A binder at this site on KdsC, a bacterial 3-deoxy-D-manno-octulosonate 8-phosphate phosphatase, had to cover a chemically mixed surface. A helix face rich in small residues lay between loops offering a leucine and exposed backbone groups, with an arginine and a glutamate close together in the middle. Nonpolar surface had to be covered without leaving those polar groups short of partners. All structures and effects described here came from computational prediction, and no binding was measured.

Target sequence: MKISKELQKRARKIKVILMDVDGVLTRGDIVYDSNGLEIKHFNAHDGLGIRLARLSGLQTGIISLRESGTIRTRAAELQINHLLLGKDKKLPAFDKLRNSLNLAAEEFCFIGDDYPDIPVMREVGLAVAVQNASQLTKKNAHYITHKSGGDGAVREVVEIILQVQNLLQQAIEKL

Starting binder, 64 residues: SRRRRRIPQKDYKALVKQLFRLEAMANRYRRRGSPGGEEAARRIDRMASRLEKLLDEAWPLIMA

Predicted complex (target, then binder):
């Protein structure tokens, strides 16, 4: 994979990978069962990608405008470090998390797909839009994935960061 | 020592199952379409909100 010099500079600094759920970890479908409970379709490739990030010492996090038991269940399976659900706006949640970790904004990656993600994407060191993101969201990204949300986009981003940091092979060996 | 204990992932998931139960129950009351059903659903929503806060507080202990 060819990684631009600019992407390399940004990816080298990343310590925390933050992501949206709907449209990023999922394809963005809204599905309910007969009890009105939400069903989400997650991708196993993203699950392995997140595990590789953790094995490499990177932290992972979710910032979602939605409260969801389904998201809580998946986050627990993936051992997501930072789970921020039901937020009115993502930027204040990001600021609070960043301050609590005593990290610079340039040490964060954020993977988004739509307009509510843009304020955080403008602040982070590596803003990523998934392939199926809105056009305006893509215009605010440093990198646009080849894969769509729910189809391995998160794994693609993790692998790029780990490759740039020379951690990918070591993470694979720890599986 | 006074360090916090880790919470097993299975116990967290068990609490999330209770959240699903409360949500389903509130939805059943809403479907009645009566003022009494709406009031019952609001009470259950408040219970669910308290559980959500507990789950948020527990999260660092899951990931510790």

The binder laid two helices across the site. On the first, Gln9 hydrogen-bonded to the backbone of target Ala76, Tyr12 to target Arg72, and Asn27 to the backbone of target Asn35, while Val16, Phe20 and Ala24 covered the target's Gly69 and Leu37. On the second, Asp56 formed a salt bridge with target Arg72, and Trp59 rested against target Ala75, Ala76, Ile80 and Leu83. Each mutant was compared with the reference, the best design up to that point, which was initially this starting binder.

E23D was predicted to impair binding severely. Binder Glu23, on the first helix, had only grazed target Leu37, yet with aspartate the complex could no longer be placed reliably. Aspartate holds its charge closer to the backbone and favors helices less than glutamate, which may have mattered, but so faint a contact did not explain so large an effect. The mutation was dropped.

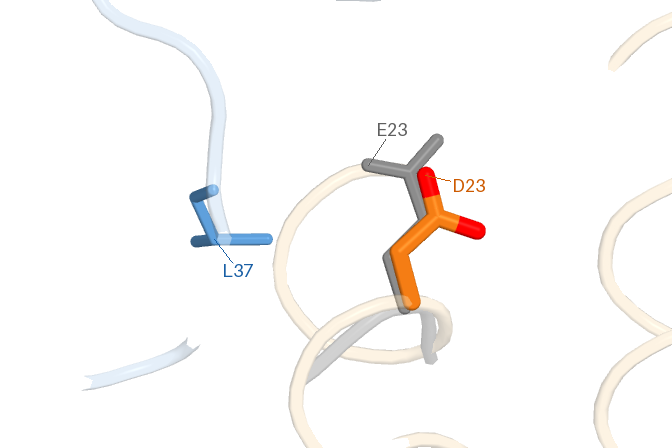
E23D beside target Leu37, with the mutant laid onto the earlier design's pose; in the close-ups the old side chain is gray, the new one orange and the target's residues blue. Here and below, any dashes link polar atoms that lie close in one sampled model; the text goes by what most predictions agree on, which may be fewer bonds.

K13I+F20D was predicted to improve binding and became the reference. On the first helix, Lys13 had brushed target Thr73, Ala76 and Glu77, whereas Ile13 brushed only Ala76. Phe20 had covered target Leu37 and Gly69, and the smaller Asp20 kept only Leu37. Binder Gln9 also lost its hydrogen bond to the Ala76 backbone. These thinner contacts did not account for the gain, and because the mutations arrived together, neither could be given the credit.

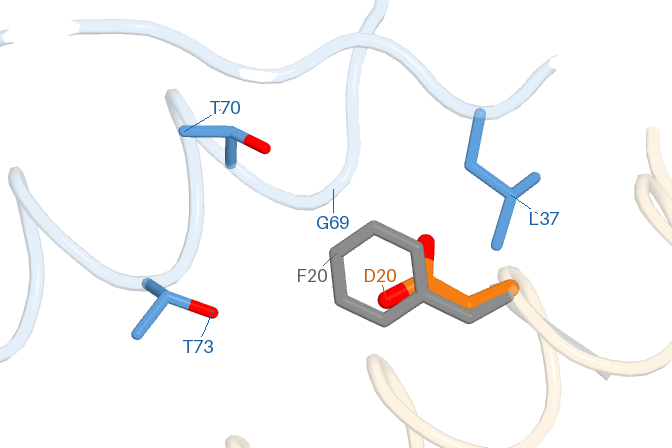
F20D with target Leu37, Gly69, Thr70 and Thr73.

With E23A, predicted binding was essentially unchanged, and the reference stayed. Binder Glu23 lay against target Leu37 in this background, and alanine reduced that to a marginal touch. The carboxylate and its contact therefore seemed dispensable. This suggested that the earlier trouble with aspartate came from something other than shortening the side chain, although the backgrounds differed.

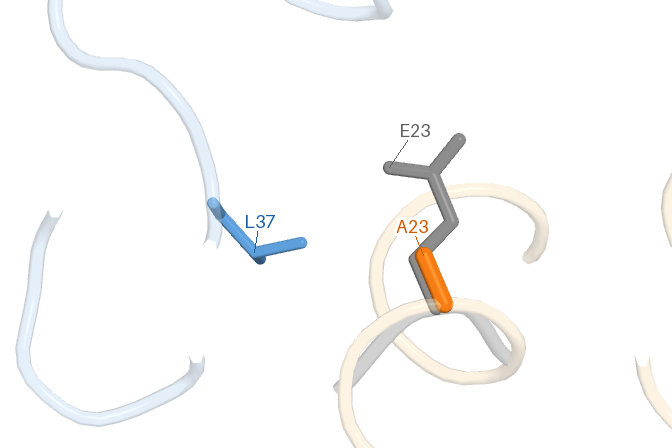
E23A next to target Leu37.

W59Y was predicted to improve binding, and it was carried forward. Near the end of the second helix, Trp59 had hydrogen-bonded to the backbone of target Ile80 and Asn81. Tyrosine kept the nonpolar contacts with Ala75, Ala76, Ile80 and Leu83, but bonded to the backbone of Ala75 and Ile80. Binder Ile62, in the tail beyond the helix, also settled against Ala76. The smaller ring, tipped by a hydroxyl that can both donate and accept hydrogen bonds, probably fitted this junction of target helix and loop more closely.

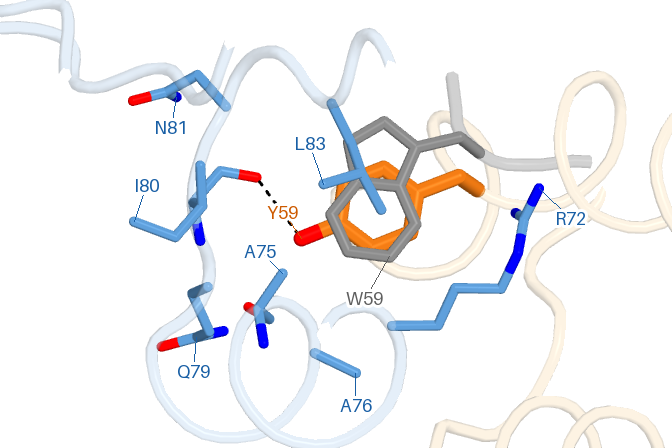
W59Y among target Arg72, Ala75, Ala76, Gln79, Ile80, Asn81 and Leu83.

For Y59I+I62F, the prediction was a large impairment of binding, and both mutations were discarded. No dependable binding geometry emerged. Isoleucine at binder position 59 had neither the flat ring nor the hydroxyl with which tyrosine had engaged the target, while phenylalanine put more bulk where Ile62 had met target Ala76. Losing the tyrosine was a plausible cause, but crowding by Phe62 could not be excluded.

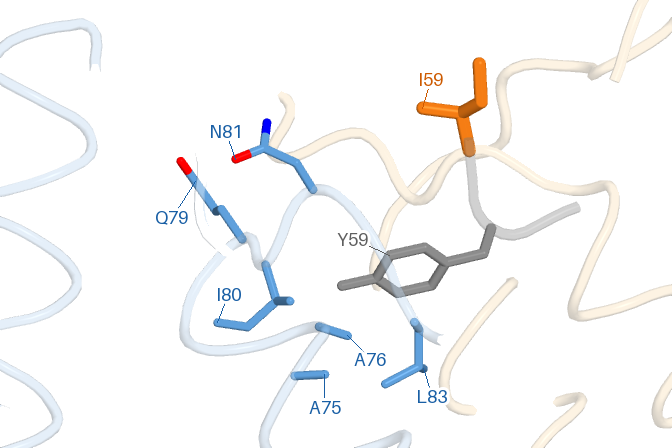
Y59I with target Ala75, Ala76, Gln79, Ile80, Asn81 and Leu83.

E23R made no appreciable difference to predicted binding and was not retained. The long, positive side chain left target Leu37, where binder Glu23 had rested, and formed a salt bridge with target Glu67. Meanwhile binder Ala24 lost its own contact with Leu37. An exposed ion pair often yields little, since both partners give up water, and here the lost packing may have offset whatever it offered.

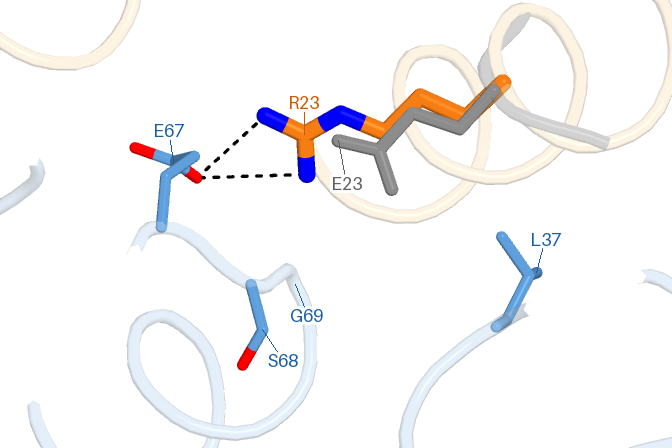
E23R with target Leu37, Glu67, Ser68 and Gly69.

D56N+Y59A was predicted to impair binding heavily, leaving the reference in place. The binder's position on the target became uncertain. On the second helix, asparagine removed the charge that Asp56 had paired with target Arg72, and alanine removed the ring and hydroxyl that Tyr59 had set against Ala75 and Ile80. Two likely anchors were lost at once, so their separate worth remained unknown.

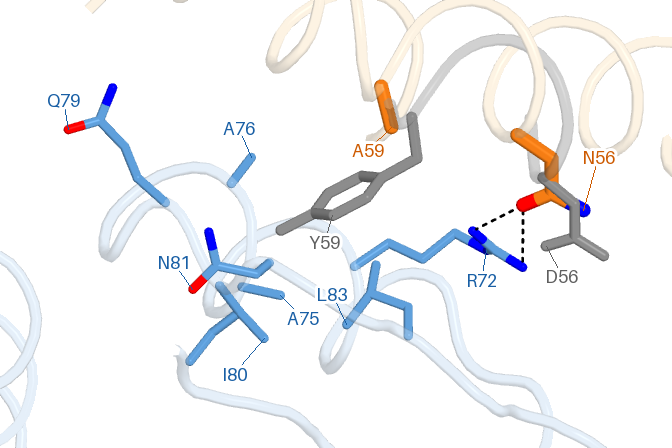
Y59A and D56N with target Arg72, Ala75, Ala76, Ile80 and Leu83.

Binding was also predicted to be impaired by Q9E+A24D, though less drastically, and the pair was rejected. At opposite ends of the first helix, Glu9 still lay against target Ala76 and Asp24 against target Asn35 and Leu37, as their predecessors had. The partners were the same, but each now faced a carboxylate with no positive charge among them. The cost of partly shielding those charges from water was a reasonable explanation, at either position or both.

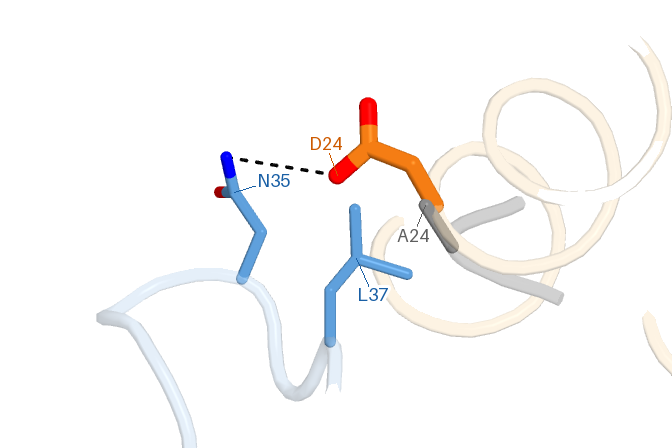
A24D against target Asn35 and Leu37.

N27D+E52K was predicted to impair binding and was set aside. Binder Glu52 had sat near the like charge of target Glu67, so lysine looked complementary, but it merely touched Glu67 without forming a salt bridge. Binder Asn27 had hydrogen-bonded to the backbone of target Asn35 and Gly36, whereas Asp27 made no lasting contact, and neighboring Ala24 came away from Asn35 and Leu37. Aspartate cannot donate hydrogen bonds as an amide does, which may have released this end of the helix and outweighed any relief of repulsion.

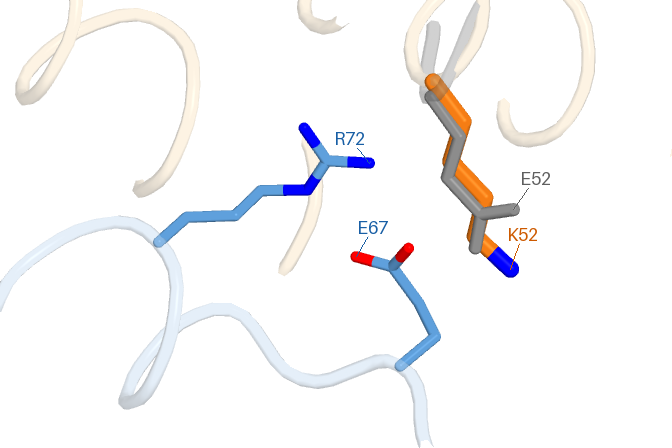
E52K near target Glu67 and Arg72.

A large impairment of binding was predicted for A64P, which was not kept. Neither alanine nor proline at the binder's C-terminus made steady contact with the target, but binder Ile62 lost its hold on target Ala76. Proline restricts the preceding backbone and lacks an amide hydrogen, so it may have reshaped the tail. The one visible loss explained the size of the effect poorly.

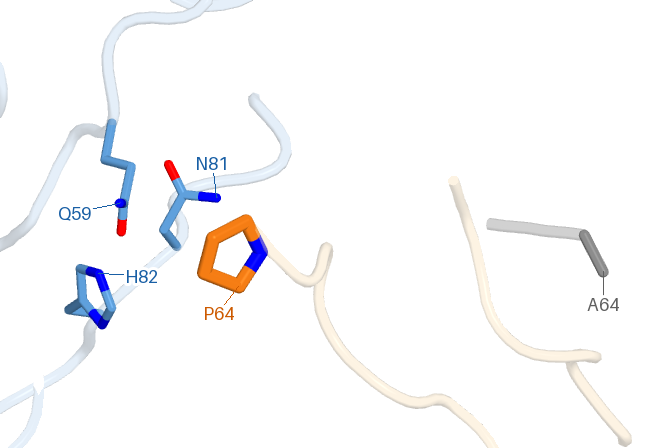
A64P with target Gln59, Asn81 and His82, the old binder laid onto the new pose.

R50E left predicted binding about where it was, and Arg50 remained. This position on the binder's second helix had no persistent target contact with either side chain. Even a charge reversal was tolerated, as might be expected for a residue away from the interface.

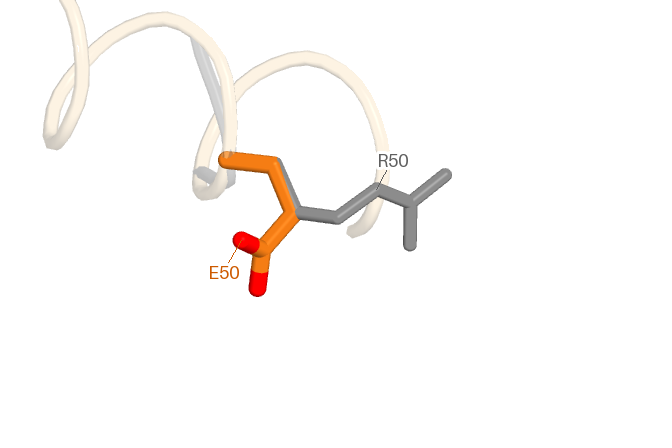
R50E, with no target residue close enough to be drawn.

A24L+R31G was predicted to impair binding, so the reference held. Leucine at binder position 24 met the same target residues as alanine, Asn35 and Leu37, and its extra bulk found no new partner. Glycine removed the light touch of binder Arg31 on target Ser34 and Asn35, and may have loosened the end of the first helix. Either crowding or fraying could have been responsible.

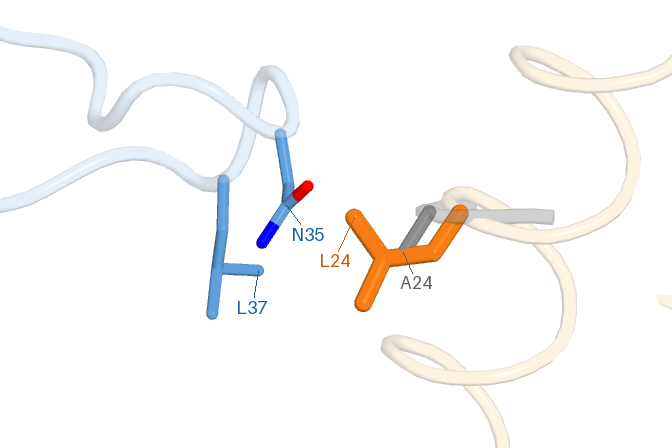
A24L beside target Asn35 and Leu37.

D20L+Y59W was predicted to impair binding sharply and was abandoned. Binder Leu20 touched target Gly69 in place of Leu37. Trp59 returned to its earlier hydrogen bonds with the Ile80 and Asn81 backbone, giving up tyrosine's bond to Ala75. Binder Ala24 also lost target Asn35, and Ile62 lost Ala76. Undoing W59Y probably explained part of the decline. Its size suggested that leucine contributed too, although that mutation was never tested alone.

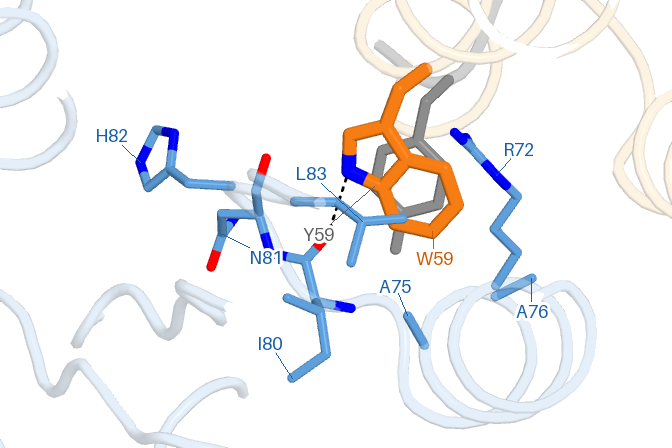
Y59W among target Arg72, Ala75, Ala76, Ile80, Asn81, His82 and Leu83.

E23R+S49K was predicted to improve binding, and this mutant took over as the reference. Binder Arg23 again exchanged target Leu37 for a salt bridge with Glu67, and Ala24 again lost Leu37. On the second helix, neither Ser49 nor Lys49 held any steady target contact. Since E23R alone had been neutral on the same reference, the difference pointed to Lys49, by itself or together with Arg23. The contacts did not show why, though lysine's greater helix propensity or its charge may have helped.

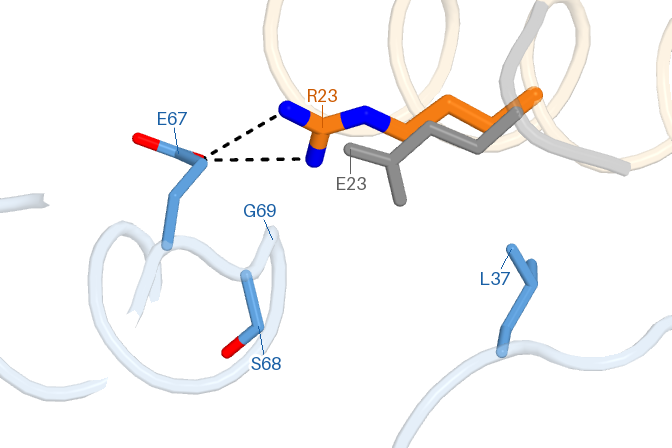
E23R, here accompanied by S49K, with target Leu37, Glu67, Ser68 and Gly69.

R23Q+I62E was predicted to impair binding greatly, and neither mutation was kept. Neutral Gln23 lost the salt bridge and only skimmed target Glu67 and Gly69. Binder Glu62 left the edge of target Ala76 for Gln79 and a salt bridge with target Arg54. Binder Leu19 gained contact with Glu67, but Asp20 lost Leu37, Ala24 lost Asn35, and Gln9 lost the hydrogen bond to the Ala76 backbone that it had regained in the reference. Losses along the whole first helix suggested a shifted binder, for which the new ion pair did not compensate.

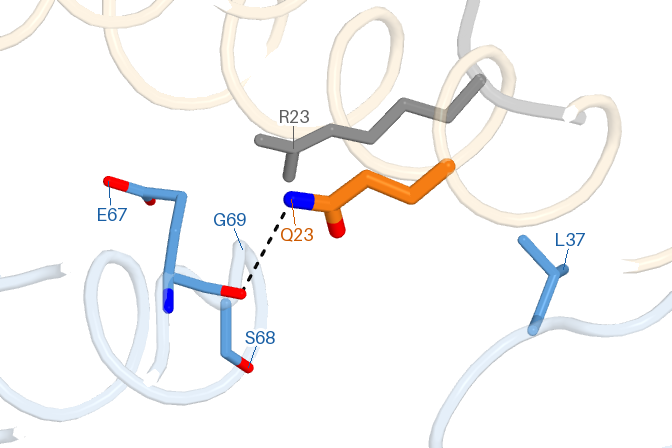
R23Q with target Leu37, Glu67, Ser68 and Gly69.

The prediction for Q9L+L19I was impaired binding, and the reference was unchanged. Binder Leu9 still rested on target Ala76 but could not reproduce glutamine's hydrogen bond to its backbone. Ile19 lost the faint contacts of Leu19 with target Glu67 and Arg72, and binder Arg23, one helical turn away, parted from Glu67. Branching close to the backbone at position 19 may have disturbed that arginine, but the two mutations were not separated.

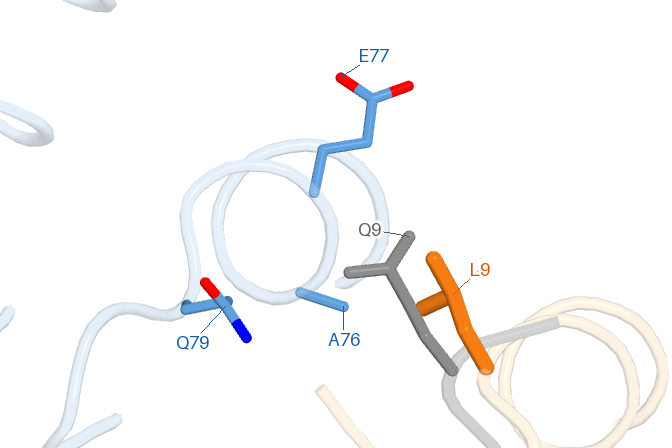
Q9L near target Ala76, Glu77 and Gln79.

The best design overall carried K13I+F20D+E23R+S49K+W59Y. It was predicted to bind far better than the starting binder, with a confidently modelled interface in which Ile13 lay against target Thr73 and Ala76.

Final binder: SRRRRRIPQKDYIALVKQLDRLRAMANRYRRRGSPGGEEAARRIDRMAKRLEKLLDEAYPLIMA

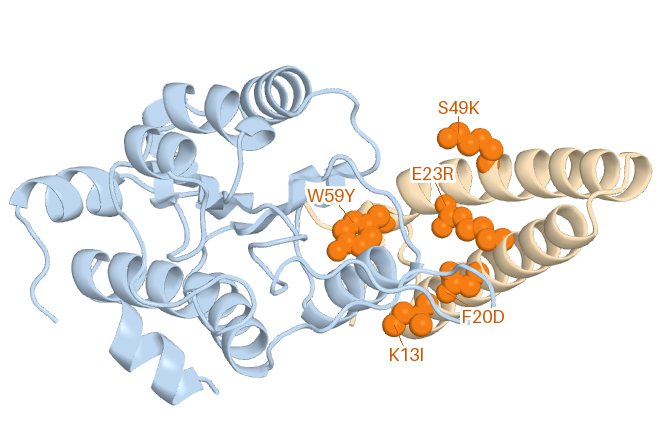
The whole final complex, with the target pale blue, the binder pale orange and the side chains that differ from the start as orange spheres.

The predictions favored, most clearly, an aromatic residue with a polar tip at binder position 59, covering target Ala75, Ala76, Ile80 and Leu83 while hydrogen-bonding to the backbone, with tyrosine preferred over tryptophan. Target Arg72 was held throughout the better designs by binder Tyr12, Val16, Leu55 and acidic Asp56, although none was tested alone. Along the first helix, the favored set was amides at 9 and 27 for the target backbone, isoleucine at 13, aspartate at 20 and a small alanine at 24, all judged through paired mutations. Arginine at 23 complemented target Glu67 but improved predicted binding only in the company of Lys49.

The predictions argued against aspartate at 23, proline at 64, and combinations that removed the ring at 59, replaced Ile62, or put carboxylates at 9, 24 or 27. A new salt bridge was not enough by itself, and the favored designs kept the binder seated on both the target's Asn35 loop and its Ala75 to Ile80 patch.